# Fitting a Nanobody to a Phage Tail Assembly Protein

Our target is a phage tail assembly protein from Gammaproteobacteria, or possibly one domain of it.

Here is its sequence: MMTTEITLDHPIEHNGEMINTLHMRRPKVKDMMRVQQLNAAKTAEQREAKMFINLCEITPEFLEEMDMADYFKLQQAYSGFLPSRSQLQEN

And here is our starting nanobody: EVQLVESGGGLVQAGGSLRLSCAASGFTFSTSTFYWYRQAPGKEREWVAAINSSGITGYADSVKGRFTISRDNSKNTVYLQMNSLKPEDTAVYYCNVLIRDEFLGYENYWGQGTQVTVSS

Folding the sequences together gives this model.
Amino acid sequence: MMTTEITLDHPIEHNGEMINTLHMRRPKVKDMMRVQQLNAAKTAEQREAKMFINLCEITPEFLEEMDMADYFKLQQAYSGFLPSRSQLQEN
Amino acid sequence: EVQLVESGGGLVQAGGSLRLSCAASGFTFSTSTFYWYRQAPGKEREWVAAINSSGITGYADSVKGRFTISRDNSKNTVYLQMNSLKPEDTAVYYCNVLIRDEFLGYENYWGQGTQVTVSS
């Protein structure tokens, strides 16, 4: 399973259920192409949000209700699917 | 080349304060999102705080209200003000930057870390 689990520090009530965990699947080339095609006039932030909506299989309304602390977790989860170029990483 | 250099760590008594700095170079600072992480011995690295290019911040619950992340674009430096320190805050603190390009390519860079030790 090519997914990353994100535990929300600030759960969201959605359709009568408290959601405290999201699952982000690994992006494929088609995901990138689809976001770029649909969002040609949008900002990088807007394209990012659409990507997360697709990869986590959530709605725009759900994403809009997320605490920013949890949104920063989505950004790091997504970056984890991509190569890192850190200066030095230990541990 | 991208460089992140942390400083300001040290030994402090519980209840004390420290200010960490992360000096950045080799990329456009003003459009980047910065993170602080920490890792205690025998534990996984954990997220502490983040600040995006618009100055919007987020904090882990364990530090909320005690730690403040900030940025100074004129000095290409990110700060972590740590107040009311507890022994459980003892860790190596890492600065991390997420650089996003227009094609949703992300580059993730880490500094070498700075040790923070809080004595009881």
């Amino acid at each position: 399973m090519m997914t990353t689990e994100i535990t929300l520090d600030h759960p969201i009530e959605h359709n009568g259920e408290m959601i405290n965990t999201l699952h982000m699947r690994r992006p494929k080339v088609k995901d990138m192409m689809r976001v770029q095609q649909l969002n040609a006039a949008k900002t990088a932030e807007q394209r990012e949000a659409k990507m997360f909506i697709n990869l986590c299989e959530i709605t725009p309304e759900f994403l809009e209700e997320m605490d920013m602390a949890d949104y920063f977790k989505l950004q790091q989860a997504y970056s984890g699917f991509l190569p890192s170029r850190s200066q030095l990483q230990e541990n | 080349e991208v460089q992140l250099v942390e400083s300001g760590g040290g030994l402090v008594q519980a209840g004390g304060s420290l200010r960490l700095s992360c000096a950045a170079s080799g990329f456009t600072f003003s459009t980047s999102t910065f993170y602080w992480y920490r890792q205690a011995p025998g534990k996984e690295r954990e997220w502490v705080a983040a600040i995006n290019s618009s100055g919007i911040t987020g904090y882990a619950d364990s530090v909320k209200g005690r730690f403040t992340i900030s940025r100074d674009n004129s000095k290409n430096t990110v700060y972590l003000q740590m107040n009311s320190l507890k022994p459980e805050d003892t860790a190596v603190y890492y600065c991390n930057v997420l650089i996003r390009d227009e094609f949703l390519g992300y580059e993730n860079y880490w500094g070498q870390g700075t040790q923070v030790t809080v004595s009881s």

The site is mostly helical. The target offers nonpolar side chains such as Met32, Ala69 and Phe72, polar ones such as Gln75, Gln76 and Ser79, and the acidic Glu45 and Glu48. Numbering runs sequentially along each chain, with no antibody scheme.

Every structure and binding outcome we discuss is a computer prediction, with nothing measured. Mutations are always in the nanobody, and each variant is built on the best design so far, the current lead.

## 1. Arg100Trp, Glu102Lys and Tyr106Arg

We begin in CDR3. Arg100 forms salt bridges with target Glu45 and Glu48, Glu102 makes a backbone hydrogen bond to target Arg47, and Tyr106 hydrogen-bonds to target Glu48.

Set against the starting design, this variant's predicted binding is inferior. It has no reliable pose to inspect. Lost charge pairing is a plausible cause, but we cannot single out one mutation. We keep the starting design.

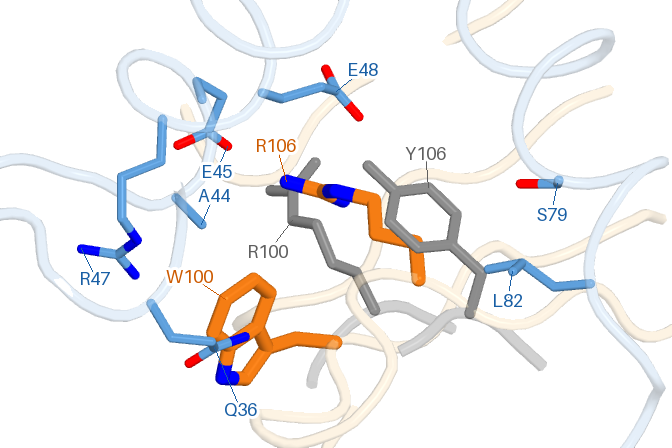
Tyr106Arg and Arg100Trp, with old side chains in gray, new ones in orange, and target residues including Glu45, Arg47 and Glu48 in blue. The close-ups each come from a single predicted structure, whose polar contacts are dashed; the description keeps to bonds found in a majority of the models.

## 2. Tyr35Arg

In CDR1, Tyr35 rests against target Phe72 and Gln76, hydrogen-bonding to the target's Gln75 and Phe72 backbone.

Tyr35Arg is expected to weaken the complex, so we leave it behind. Its placement is uncertain, but a flexible, charged chain probably substitutes poorly for a ring here.

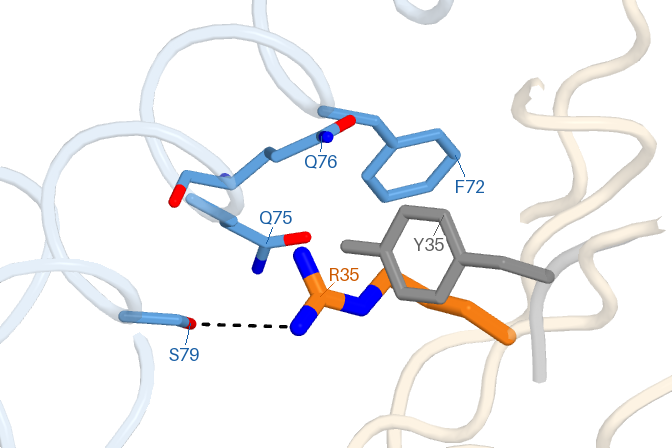
Tyr35Arg beside target Phe72, Gln75 and Gln76.

## 3. Phe103Leu, Tyr106Lys and Tyr109Met

Back in CDR3, Phe103 grazes target Met32 and Gln36, and Tyr109 skims the target around Arg85. Tyr106, besides its hydrogen bond, lies against target Glu48, Tyr78, Ser79 and Leu82.

This variant probably binds about as strongly as the current lead, by prediction, so the lead stands. Leu103 meets target Met32, Val35 and Arg47, Lys106 forms a salt bridge with target Glu48, and Met109 stays peripheral. The gains may offset the lost tyrosine packing.

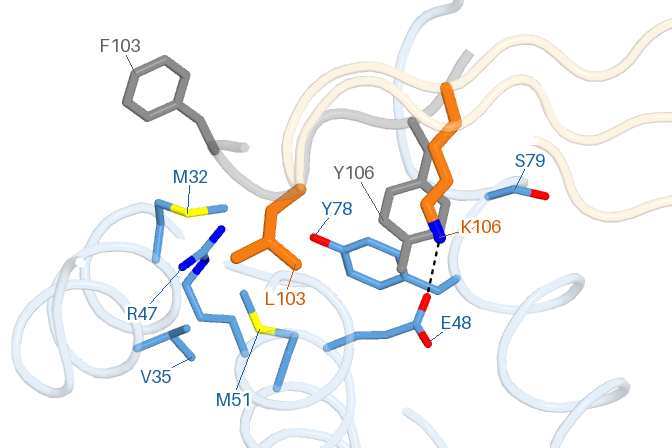
Tyr106Lys and Phe103Leu with target Met32, Val35, Arg47 and Glu48.

## 4. Tyr35Phe

Now we remove just the hydroxyl from Tyr35, the residue that hydrogen-bonds to the target's Gln75 and Phe72 backbone.

The binder with Tyr35Phe is a stronger predicted hit and becomes the current lead. The hydrogen bonds disappear, while the ring still sits against target Phe72 and Gln76. Taken with the arginine result, this suggests that the ring is what matters. A partly buried hydroxyl may not repay the cost of shedding its water.

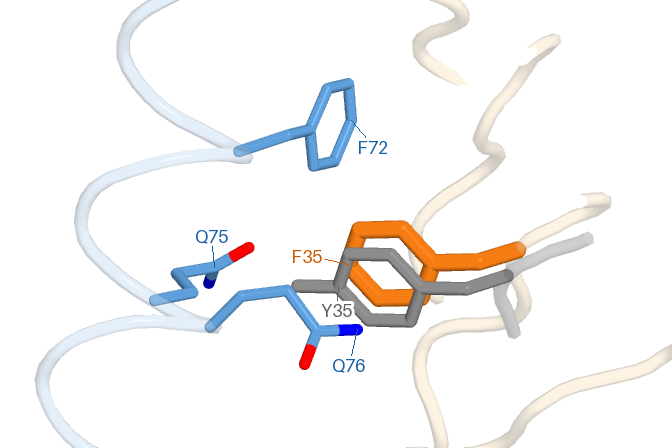
Tyr35Phe beside target Phe72, Gln75 and Gln76.

## 5. Tyr109Phe

Consider the same substitution in CDR3, where Tyr109 only brushes target Arg85.

Compared with the current lead, computed binding is indistinguishable, and we keep tyrosine. Phe109 settles more closely against target Arg85, but this contact seems to add little.

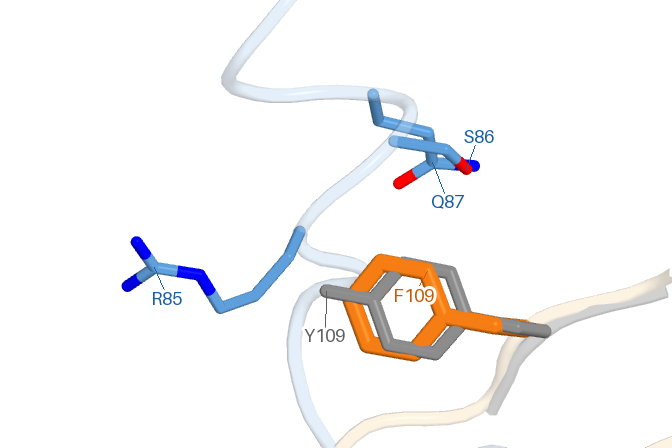
Tyr109Phe near target Arg85, Ser86 and Gln87.

## 6. Tyr59Phe, Gly105Ile and Tyr106Trp

Tyr59 in CDR2 hardly reaches target Ala69, and Gly105 in CDR3 grazes target Leu82. Tyr106 hydrogen-bonds to target Glu48 and leans on target Tyr78 and Ser79.

Together, these mutations are expected to weaken the complex greatly, and we drop them. Phe59 and Ile105 make only glancing contact. Trp106 still packs but loses the hydrogen bond, and binder Leu104 loses its packing with target Glu48 and Tyr78. Added bulk may displace the loop, though no mutation is isolated.

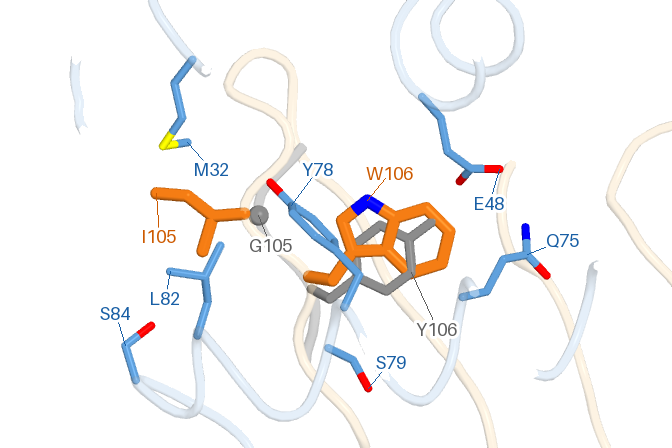
Tyr106Trp and Gly105Ile with target Glu48, Tyr78, Ser79 and Leu82.

## 7. Asn96Asp

At the base of CDR3, Asn96 hydrogen-bonds to target Gln76. Aspartate has nearly the same shape, with a negative charge.

The prediction is that Asn96Asp probably binds less strongly, so asparagine stays. The hydrogen bond survives, but other contacts shift: binder Leu104, for example, gains target Val35 and loses packing with target Tyr78. Perhaps the charge is costly to bury against a neutral partner; the contacts alone do not settle it.

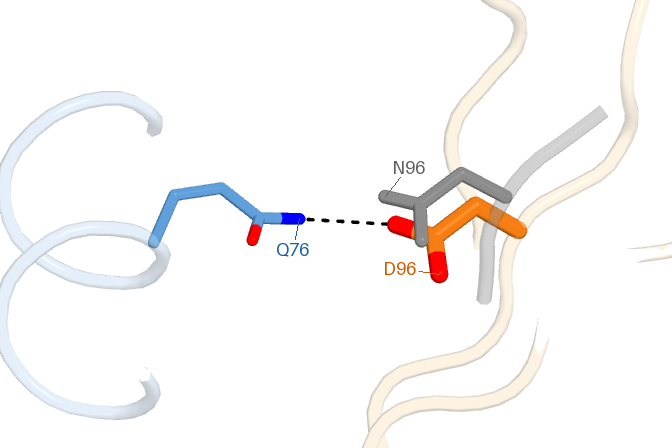
Asn96Asp beside target Gln76.

## 8. Asn52Val

Let's turn to CDR2, where Asn52 lies against target Phe72.

With Asn52Val, the binder is a far weaker predicted hit, and the current lead stays. No dependable pose emerges. Valine might seem a natural partner for an aromatic ring, but asparagine's shape or polar amide may be needed to support this loop.

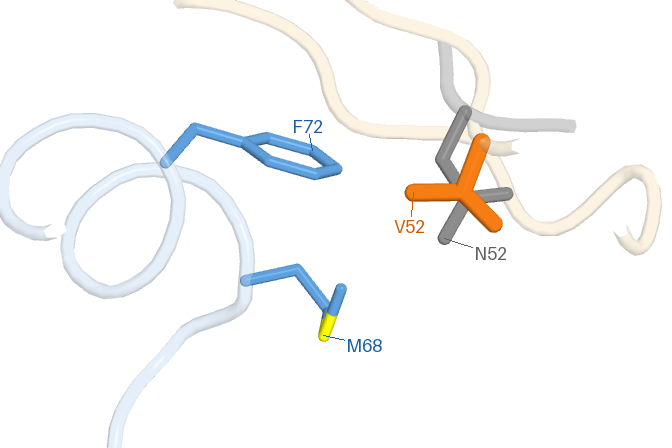
Asn52Val near target Met68 and Phe72.

## 9. Leu98Tyr, Phe103Ala and Tyr106Asn

In CDR3, Leu98 contacts target Gln75 and Gln76, Phe103 skims target Met32 and Gln36, and Tyr106 engages target Glu48, Tyr78 and Ser79.

Against the current lead, modelled binding is inferior, so we keep none of these. Tyr98 gains a hydrogen bond to target Glu48, but Ala103 and Asn106 scarcely touch the target, and binder Asn96 loses its bond to target Gln76. The combined losses may outweigh the gain.

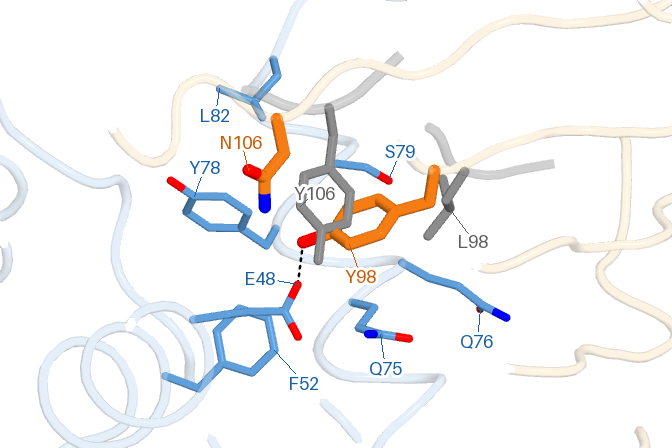
Leu98Tyr and Tyr106Asn with target Glu48, Gln75, Tyr78 and Ser79.

## 10. Gly58Glu

Gly58, in CDR2, has only fleeting contact with target Phe72.

Gly58Glu is expected to weaken the complex severely, and we discard it. The variant cannot be placed with confidence. A long, charged side chain may fit poorly beside this nonpolar patch.

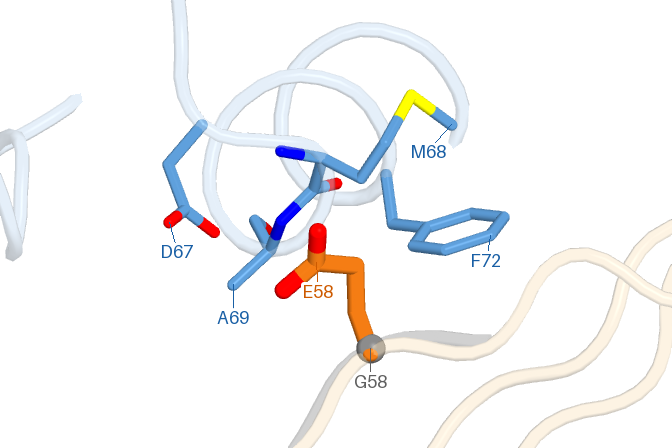
Gly58Glu laid onto the earlier design's pose, near target Asp67, Ala69 and Phe72.

## 11. Asn52Leu

We return to Asn52, resting against target Phe72. Leucine resembles asparagine in outline more closely than valine does.

This variant probably binds far less strongly, according to the prediction, so we retain asparagine. Again there is no trustworthy pose. Both nonpolar replacements fare badly, suggesting a role for the amide that the target contacts do not reveal.

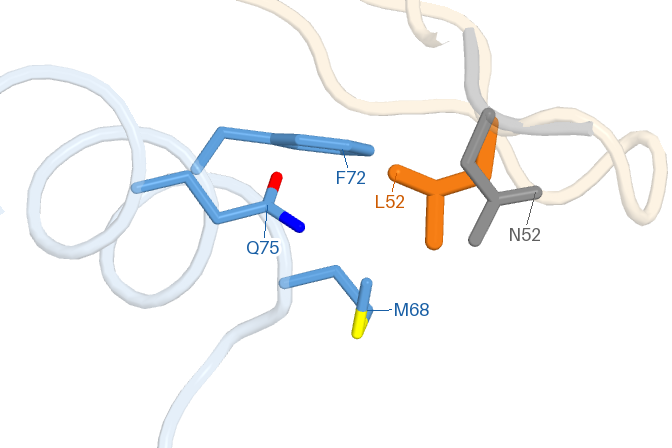
Asn52Leu laid onto the earlier design's pose, near target Met68, Phe72 and Gln75.

## 12. Gly58Ala

Here we add a methyl group to Gly58, which just brushes target Phe72.

The binder with Gly58Ala is a stronger predicted hit and becomes the current lead, carrying Tyr35Phe along. Ala58 nestles against target Ala69 and Phe72, probably filling a small gap. Farther away, binder Arg100 and Leu104 gain packing with target Glu48 and Val35, respectively.

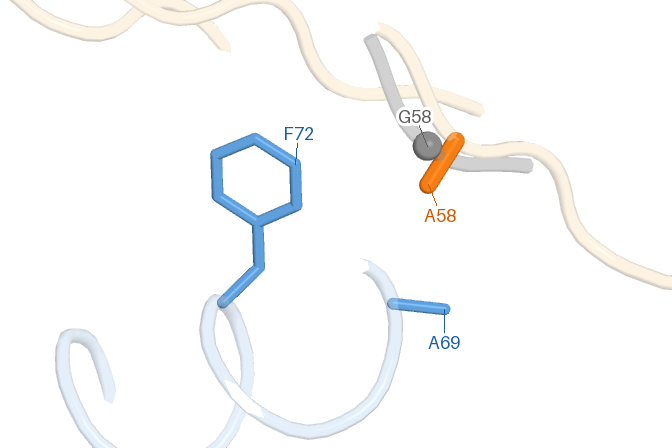
Gly58Ala beside target Ala69 and Phe72.

## 13. Ile51Leu, Arg100Phe and Asn108Asp

Ile51 in CDR2 grazes target Phe72. In CDR3, Arg100 pairs with target Glu45 and Glu48, and Asn108 hydrogen-bonds to target Gln76 and Ser79.

Set beside the current lead, this variant's predicted binding is far inferior, and we drop it. Its pose is unresolved. Removing a positive charge and adding a negative one may suit the acidic patch poorly, although we cannot apportion the effect.

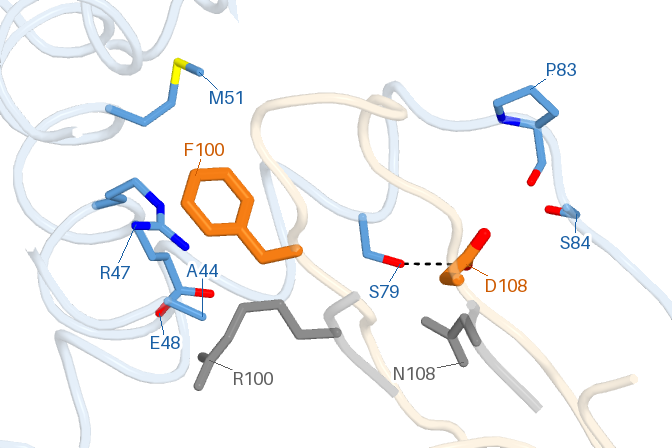
Arg100Phe and Asn108Asp with target Ala44, Glu48 and Ser79.

## 14. Ala58Leu

What happens if we enlarge Ala58, which sits against target Ala69 and Phe72?

Ala58Leu is expected to weaken the complex greatly, so alanine stays. There is no reliable pose, but with glutamate and leucine both disfavored and alanine favored, limited space is the simplest explanation.

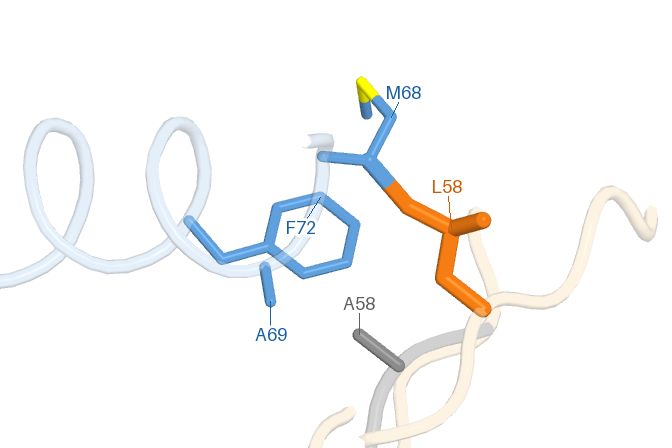
Ala58Leu near target Met68, Ala69 and Phe72.

## 15. Tyr109Glu

In the current lead, Tyr109 of CDR3 lightly touches target Ser86.

The Tyr109Glu variant is predicted to bind about as strongly, and the lead is unchanged. Glu109 only skims target Arg85 and Ser86, forming no salt bridge. As with phenylalanine, the position seems too peripheral to matter much.

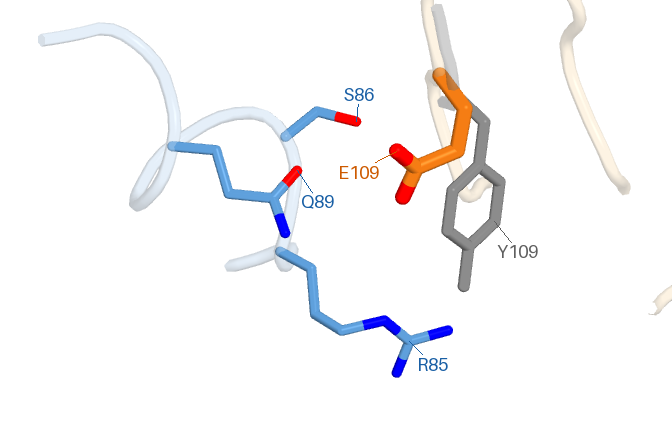
Tyr109Glu near target Arg85, Ser86 and Gln89.

## 16. Glu102Leu, Gly105Phe and Tyr109Glu

All three lie in CDR3. Glu102 makes a backbone hydrogen bond to target Arg47, while Gly105 and Tyr109 just reach target Leu82 and Ser86, respectively.

This binder is a stronger predicted hit and becomes the current lead. Leu102 keeps the backbone bond and adds packing against target Ala44, Phe105 rests on target Met32, and Glu109 remains peripheral. Since Tyr109Glu alone changes little, the new nonpolar contacts are the likely source, though we cannot separate their contributions.

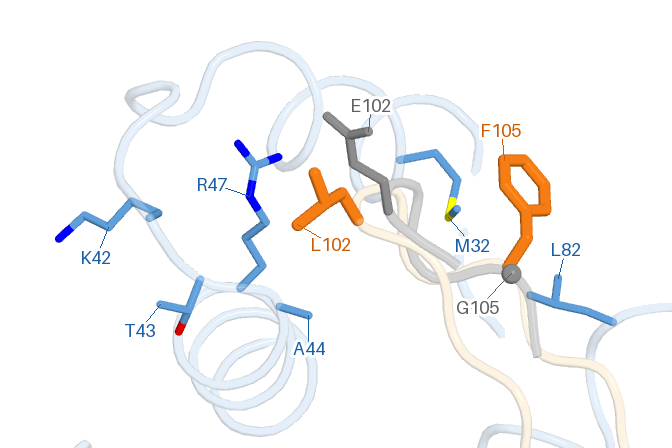
Glu102Leu and Gly105Phe with target Met32, Ala44 and Arg47.

## What this target wants

Our best design carries Tyr35Phe, Gly58Ala, Glu102Leu, Gly105Phe and Tyr109Glu. Its predicted binding is far better than the starting design's, and its interface is modelled with confidence.

Here is its sequence: EVQLVESGGGLVQAGGSLRLSCAASGFTFSTSTFFWYRQAPGKEREWVAAINSSGITAYADSVKGRFTISRDNSKNTVYLQMNSLKPEDTAVYYCNVLIRDLFLFYENEWGQGTQVTVSS

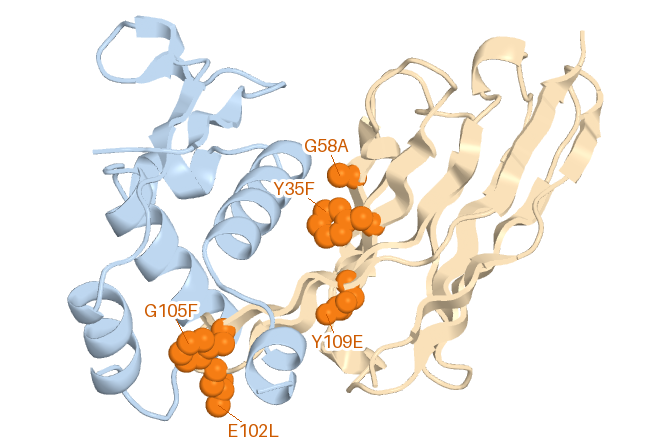
The whole final complex, with the target in pale blue, the binder in pale orange, and side chains that differ from the start as orange spheres.

Around target Phe72, the predictions favor a close fit: phenylalanine at binder position 35, a small alanine at 58, and asparagine retained at 52. They disfavor arginine at 35, long side chains at 58, and valine or leucine at 52.

At target Gln76, they favor neutral asparagine over aspartate at binder position 96. The best design also keeps Asn108 bonded to target Gln76 and Ser79, Arg100 paired with target Glu45 and Glu48, and Tyr106 bonded to target Glu48. Keeping those three looks prudent, though they are only changed in combinations, and one containing Lys106 is tolerated.

Along CDR3, the predictions favor Leu102 and Phe105 together, reaching target Ala44 and Met32 on either side of the binder's well-packed Leu104. Binder position 109 accepts varied chemistry. Overall, they favor adding nonpolar contact where there is room, while preserving the charge pairs and hydrogen bonds at the target's acidic patch.